Engineer: The target is the Activator of Hsp90 ATPase homologue 1/2-like C-terminal domain-containing protein from Rheinheimera.

Target sequence: MVDSVLVQVRHLFRQPPTQVFDHWLAEHQAGRWMFATPHGRMHHLKLELAPNHQFRVTEQLQGRTWVHTGEYHQIHKPHLLLFSCTTSGTQPGRGEPDMVQMQFQSHPLGCELVLSHQTSGQWAPFRQQLIEGWTHIFAGLMAELNDREYQPGEILN

Starting minibinder: MREEILDEVERGDYAYRLSEVRRDHNKVYIYIFELKKGEDDWRRLLFLVGPYKDEEELEELLDEFKDNFERFVRRQ

Computed backbone of the complex, before any changes:
């Protein structure tokens, strides 16, 4: 009997842990990759960086309002985030919220982010899609970080 | 843009719906919904994003979503 599914994804960033960590938590950017909906709009992002702080991201899609909520359980800058999250339309998901752990590990080439996502066992058929979703999110985060680091004039100096 | 229902299956007291809600910039956006019979308000259970490079890959991806959806429903 499988009550939960654990998904683990690793992604290498050129930037050090502190920079990746801070960028993930940037209030104005949190909805661009975490909830990956191109026509959703982030209206009320409230991020509090101490343990047990709740976050709420509001998204409009297909004429409906979707609310993503969660709670930061552990914030140990720059190496560890542990948070819970639930995505809901008219009601939060059934059962317990998902748990996500992010470990930002120093790496000779920058930072290796190790993400562990525990969700309901009912999603076992979608395990591969969950992995691909996180990989896609991190590719977006990586592209944004590389854009901010790479400026033509800066390199030539 | 409009929801396109890819599959809908009943199991027990519930109906489950797999819907494509958007295609944009070589990504397809998929929701799984649940409705308890006798009620009129669908609940969103899961949101998925699938990148693809061309129509052939998209068709394969949608078939995979449908197969996985059917397996999910059978486990309910």
């Amino acid at each position: 009997m499988v009550d939960s599914v654990l998904v683990q994804v690793r992604h290498l960033f050129r930037q050090p842990p502190t920079q990746v960590f801070d960028h993930w938590l940037a209030e104005h950017q949190a909805g661009r990759w975490m909830f990956a909906t191109p026509h959703g709009r982030m209206h009320h992002l409230k991020l509090e960086l101490a343990p047990n702080h709740q976050f709420r991201v509001t998204e409009q899609l297909q004429g409906r309002t979707w609310v993503h909520t969660g709670e930061y359980h552990q914030i140990h800058k720059p190496h560890l985030l542990l948070f819970s999250c639930t995505t809901s339309g008219t009601q939060p998901g059934r059962g317990e919220p998902d748990m996500v752990q992010m470990q930002f590990q120093s790496h000779p080439l920058g930072c290796e982010l190790v993400l562990s996502h525990q969700t309901s066992g009912q999603w076992a058929p979608f395990r591969q899609q969950l992995i691909e979703g996180w990989t896609h999110i991190f590719a977006g985060l990586m592209a944004e970080l590389n854009d901010r680091e790479y400026q033509p004039g800066e390199i030539l100096n | 843009m409009r929801e396109e229902i890819l599959d809908e299956v009943e199991r027990g007291d519930y109906a489950y719906r797999l819907s494509e809600v958007r295609r944009d910039h070589n990504k397809v956006y998929i929701y799984i919904f649940e409705l308890k019979k006798g009620e009129d308000d669908w609940r969103r259970l899961l949101f998925l994003v699938g990148p693809y490079k061309d129509e052939e890959e998209l068709e394969e991806l949608l078939d995979e979503f449908k197969d996985n959806f059917e397996r999910f429903v059978r486990r309910q």

Analyst: Every structure and binding effect discussed here is computed, not measured.

Engineer: Could changing Y to T at binder position 29 weaken the interaction?

Analyst: Unlikely; it is predicted to strengthen it, so this becomes the reference, the design to beat. On strand 3, tyrosine rests against target P38, whereas threonine meets T37. Binder Y31 also reaches T37 and binder R44 reaches target H68, though binder K27 loses its hydrogen bond to H136. The smaller side chain may let the sheet settle closer.

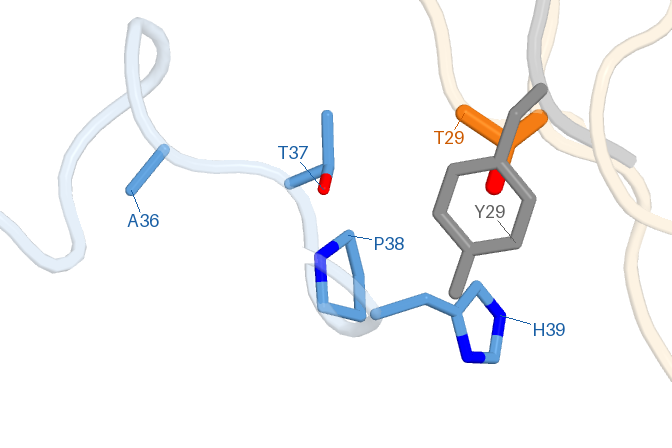
Y to T at position 29 near target T37 and P38, with the old side chain gray, the new one orange and target residues blue. Dashes in these pictures mark polar contacts in a single prediction; the text follows the consensus of the predictions, so the two can differ.

Engineer: Would L to S at position 45 compromise the binder's hold?

Analyst: Unlikely; the modelled hold tightens, and this is the new reference. Both side chains touch target W123 from strand 4, but the binder shifts. Its E39 forms a salt bridge with target R94 and its F47 meets F126 and Q129, while its R22 leaves H39 and its T29 leaves T37. Less bulk here may permit a better seating.

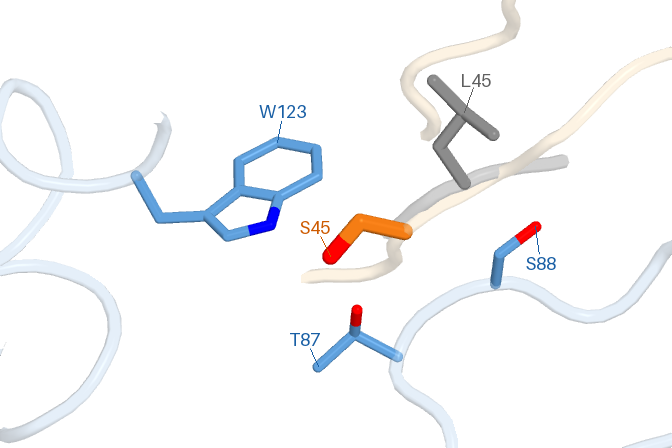
L to S at position 45, with target T87, S88 and W123.

Engineer: Would ordering D to E at position 41 give me a better binder?

Analyst: No, a predicted equivalent, so the reference stays. The longer loop side chain exchanges packing on target Q91 for a hydrogen bond to T90. Binder P51 gains contact with target H136, but binder R44 loses its salt bridge to E59. These effects may cancel.

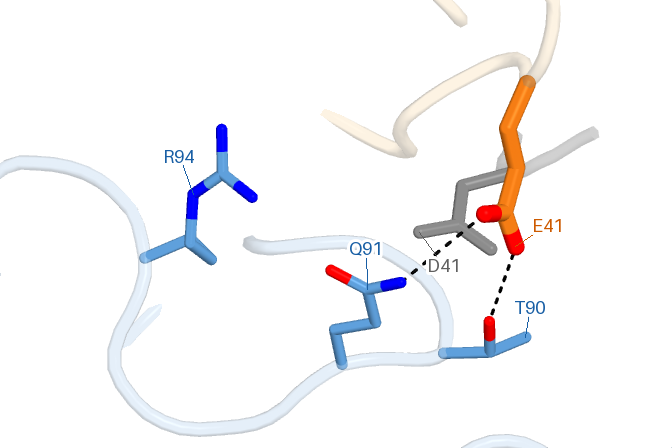
D to E at position 41, with target T90, Q91 and R94.

Engineer: Is the interaction likely to be reinforced by R to L at position 2, H to V at 25 and Y to V at 31?

Analyst: No, it is predicted to be badly undermined. Binder R2 and H25 only graze target Q62 and H39 from loops, while Y31 on strand 3 hydrogen-bonds to E59 and leans on L61. The variant has no reliable placement. Losing the tyrosine's reach and hydroxyl is a plausible cause, but it is not isolated.

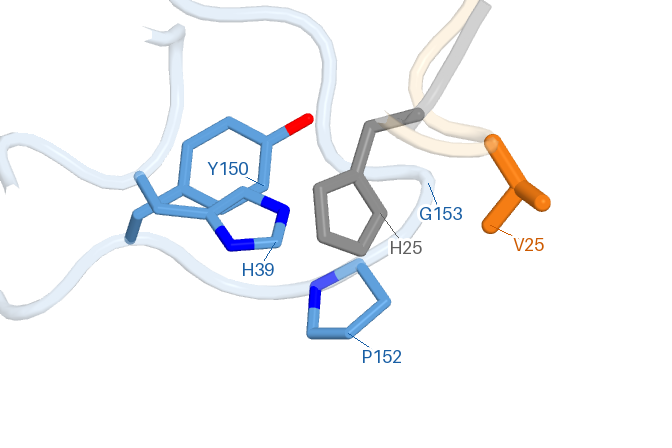
H to V at position 25 near target H39, with the variant laid onto the earlier pose.

Engineer: Does R to E at position 43 make this a better binder?

Analyst: No, the prediction is far worse. Binder R43, on strand 4, lies against target R94 despite their shared positive charge. Glutamate might seem a natural partner, yet it yields no dependable pose. The contacts do not explain why.

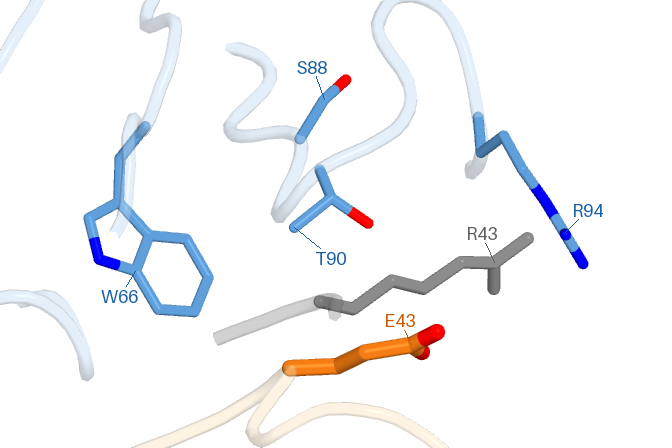
R to E at position 43, with target W66, S88, T90 and R94.

Engineer: Is weaker binding predicted with E to V at position 3, L to G at 48 and Q to T at 76?

Analyst: Yes, weaker binding is predicted. Strand 4 gives up leucine's packing on target H136 and I137, and glycine only brushes P38. Binder position 3 loosens from target Q62, and position 76 loses a faint contact with Q122. The binder shifts, dropping its contacts with target R94 and its N68 hydrogen bond to target P125. Removing the hydrophobic side chain may matter most, though the changes come together.

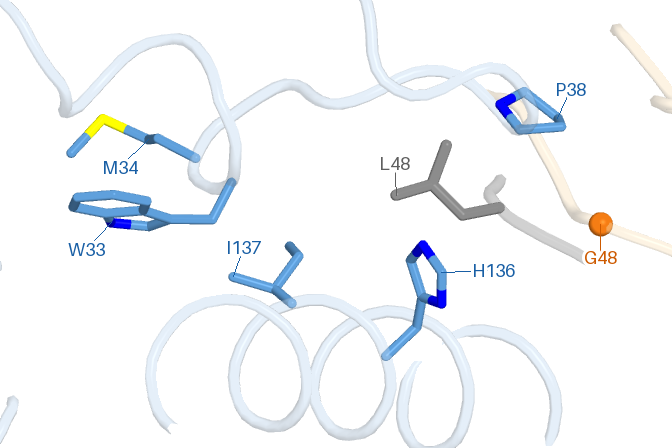
L to G at position 48, with target P38, H136 and I137.

Engineer: Could H to F at position 25, S to I at 45 and N to E at 68 weaken the interaction?

Analyst: Yes, it is predicted to weaken greatly, with no clear pose. In the reference, H25 skims target H39 and S45 touches W123. Helix residue N68 packs on target P125 and F126 and hydrogen-bonds to Q129 and the P125 backbone. Glutamate cannot donate to a backbone carbonyl, and isoleucine restores bulk at 45; either could contribute.

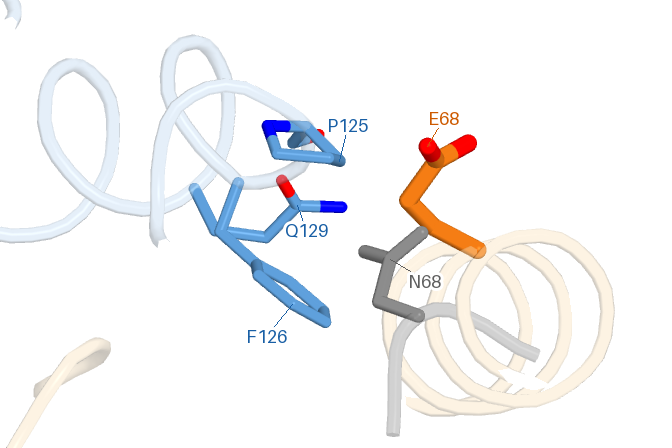
N to E at position 68, with target P125, F126 and Q129.

Engineer: Would D to E at position 24, L to V at 48 and F to Y at 72 compromise the hold?

Analyst: Yes, severely, in the prediction. Binder D24 on strand 2 hydrogen-bonds to target H39, L48 covers H136 and I137, and helix residue F72 rests on Q122, W123 and F126. Each substitution is conservative, yet together they leave the placement uncertain, and I cannot single one out.

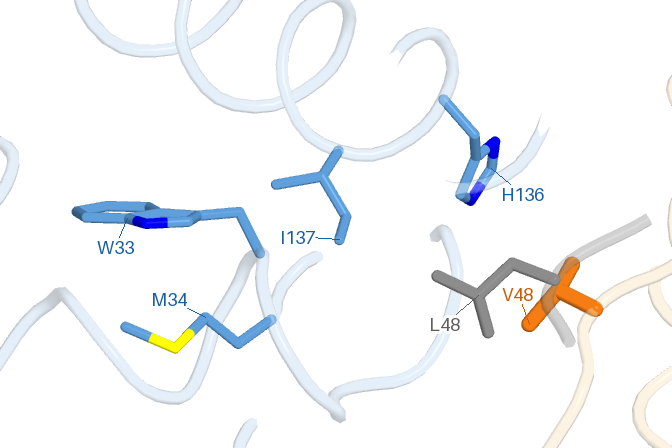
L to V at position 48 near target H136 and I137, with the variant laid onto the earlier pose.

Engineer: Would ordering D to E at position 41, W to P at 42 and S to L at 45 give me a better binder?

Analyst: No, a far worse one is predicted. Position 41 leaves target Q91 and just grazes R64. Proline, in the same loop, keeps tryptophan's contact with R64 but loses W66, while leucine still touches W123. The binder shifts and loses its contacts with target R94, although its R75 gains a hydrogen bond to target G121. Leucine undoes an earlier gain, so it is a suspect.

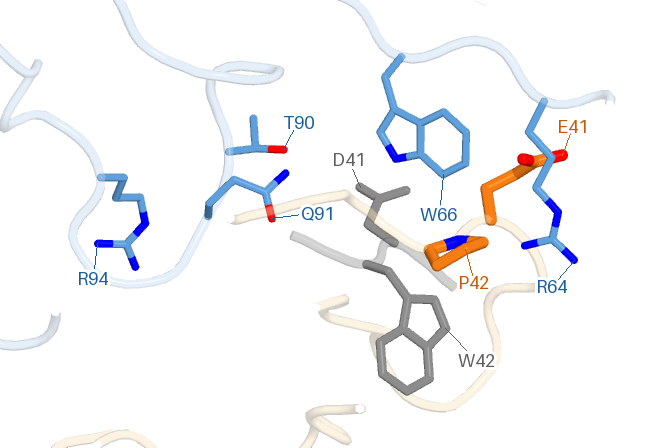
W to P at position 42 and D to E at 41, with target R64, W66, T90 and Q91.

Engineer: Is the interaction likely to be reinforced by E to Q at position 3, R to A at 23 and I to V at 32?

Analyst: No, the expected binding drops sharply, with no trustworthy pose. In the reference, E3 touches target Q62, R23 on strand 2 pairs with E59, and I32 on strand 3 meets W123 and F126. Alanine cannot make that salt bridge, which may account for some of the loss.

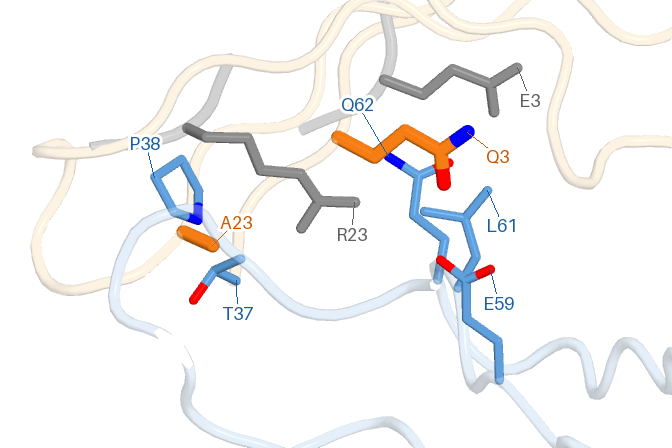
E to Q at position 3 and R to A at 23 near target E59 and Q62, with the variant laid onto the earlier pose.

Engineer: Does F to L at position 33 make this a better binder?

Analyst: No, a much worse one by prediction. Phenylalanine on strand 3 packs against target W66. With leucine, the binder docks differently and this position meets W123 and F126 instead. Leucine may encourage that less favorable arrangement.

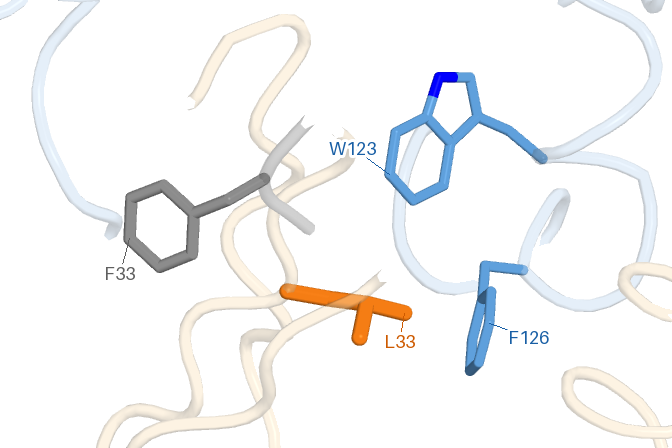
F to L at position 33 near target W123 and F126, with the old binder laid onto the new pose.

Engineer: Is weaker binding expected with F to S at position 33 and F to Y at 72?

Analyst: No, comparable binding is expected, and the reference stands. Serine makes no lasting target contact, while tyrosine keeps W123 and F126 but loses Q122. Binder D41 gains a hydrogen bond to target T90, while packing on target L61 and the salt bridges from binder E39 and R44 disappear. A ring at 33 therefore seems dispensable, and losing W66 alone probably does not explain the leucine result.

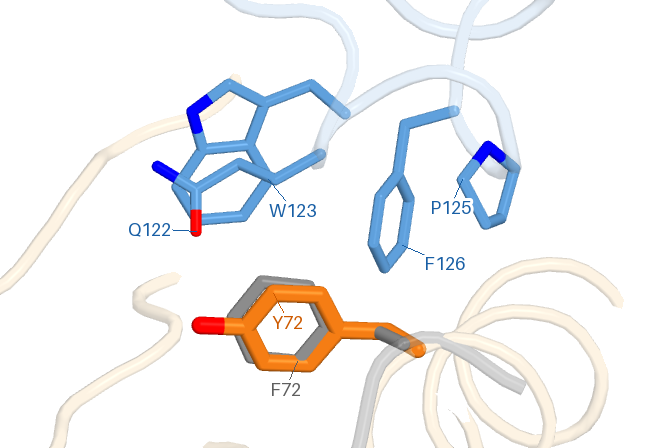
F to Y at position 72, with target Q122, W123, P125 and F126.

Engineer: Could R to Y at position 44 weaken the interaction?

Analyst: Yes, a large weakening is predicted, with no settled pose. From strand 4, arginine forms a salt bridge with target E59, lies along W66 and hydrogen-bonds to H68. Tyrosine lacks the charge and flexibility that probably suit this site.

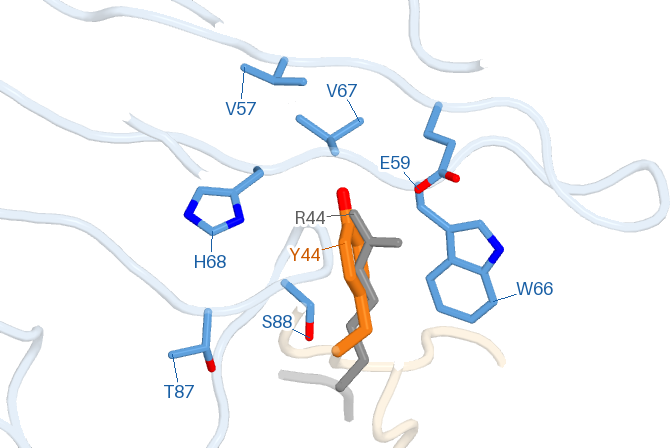
R to Y at position 44, with target E59, W66 and H68.

Engineer: Would F to Y at position 33, L to F at 48 and P to G at 51 compromise the hold?

Analyst: Unlikely; the predicted hold tightens, and all three enter the reference. Tyrosine keeps target W66. Position 48 moves from H136 and I137 onto F126, Q129 and L130, a largely hydrophobic patch suited to a ring. Glycine's backbone hydrogen-bonds to H136, where proline had no stable contact. As the binder shifts, its L46 meets target W123 and its F47 moves to F35, though its E39 loses R94 and its E64 nears the like-charged E132. The credit belongs to the combination.

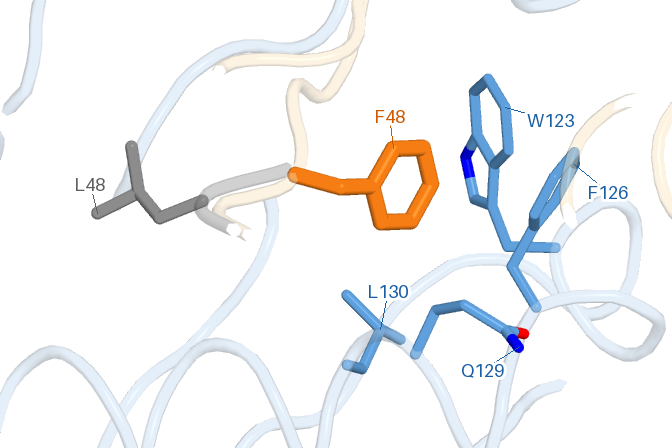
L to F at position 48 near target F126, Q129 and L130, with the old binder laid onto the new pose.

Engineer: Would ordering I to V at position 32 give me a better binder?

Analyst: No, a predicted equivalent, so isoleucine stays. Valine keeps target W123 but loses F126, while binder R43 gains Q91 and the S45 backbone hydrogen-bonds to T87. That tolerance suggests valine was not the main problem in its earlier combination, although the reference has since changed.

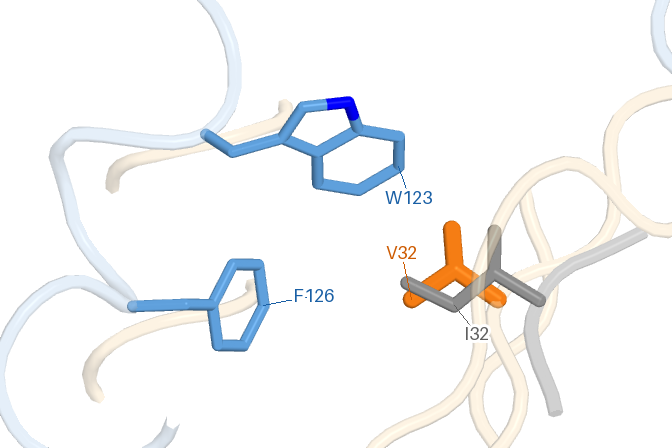
I to V at position 32, with target W123 and F126.

Engineer: Is the interaction likely to be reinforced by K to S at position 27 and W to P at 42?

Analyst: Yes, it is predicted to be reinforced, and both are kept. On strand 3, lysine merely packs on target A36, whereas serine's short hydroxyl-bearing side chain lets it hydrogen-bond to the A36 backbone and H136. Proline sits on target W66, which tryptophan now only skims along with R64. Binder Y31 also gains W66, and binder E3 replaces D41 as R64's salt-bridge partner, though binder R17 nears that positive charge and R44 leaves E59 and W66. Neither change is isolated, but proline is evidently acceptable here.

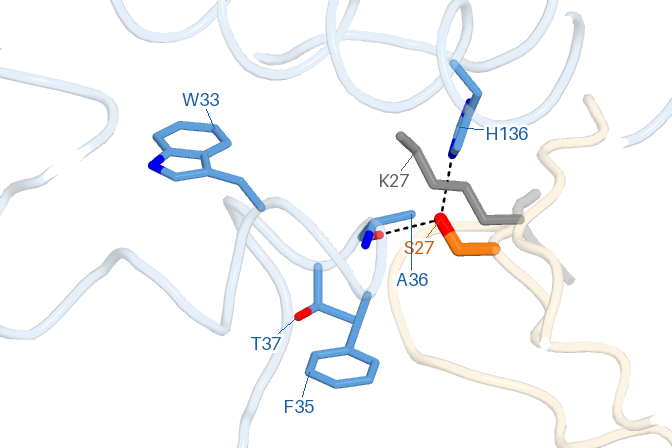
K to S at position 27, with target F35, A36, T37 and H136.

Engineer: Which design comes out best, and what does this target want?

Analyst: The latest reference, predicted to bind far better than the start, with a confidently modelled interface: MREEILDEVERGDYAYRLSEVRRDHNSVTIYIYELKKGEDDPRRSLFFVGGYKDEEELEELLDEFKDNFERFVRRQ

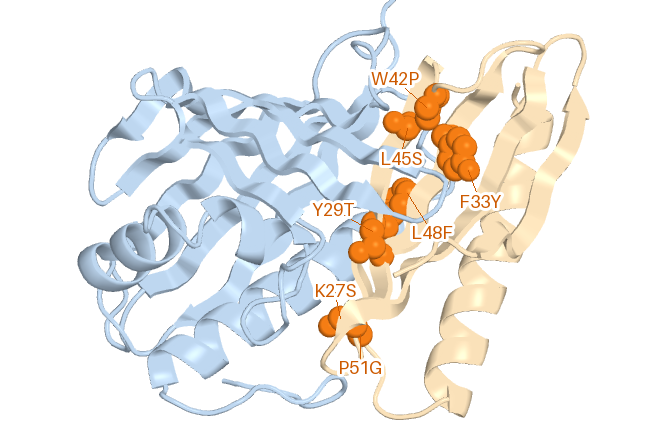
The final complex, with the target pale blue, the binder pale orange and side chains that differ from the start as orange spheres.

Analyst: The predictions favor hydrophobic coverage of target W123, F126 and L130, supplied by binder I32, L46, F48, F65 and F72, with F47 and V49 against target F35. Valine at 32 appears tolerated, as does tyrosine at 72 alongside serine at 33. Binder Y31, Y33 and P42 gather around target W66.

Around that core, the predictions favor small polar residues at binder positions 29 and 45, and, as part of a pair of changes, at 27. Binder R23 and Y31 answer target E59, binder E3 pairs with R64, and binder N68 hydrogen-bonds to P125 and Q129.

They argue against leucine at 33, glutamate at 43 and tyrosine at 44, each costly alone, and against leucine at 45. Shrinking position 48 or removing the polar groups at 23 and 31 looks risky, though that evidence comes only from combined changes.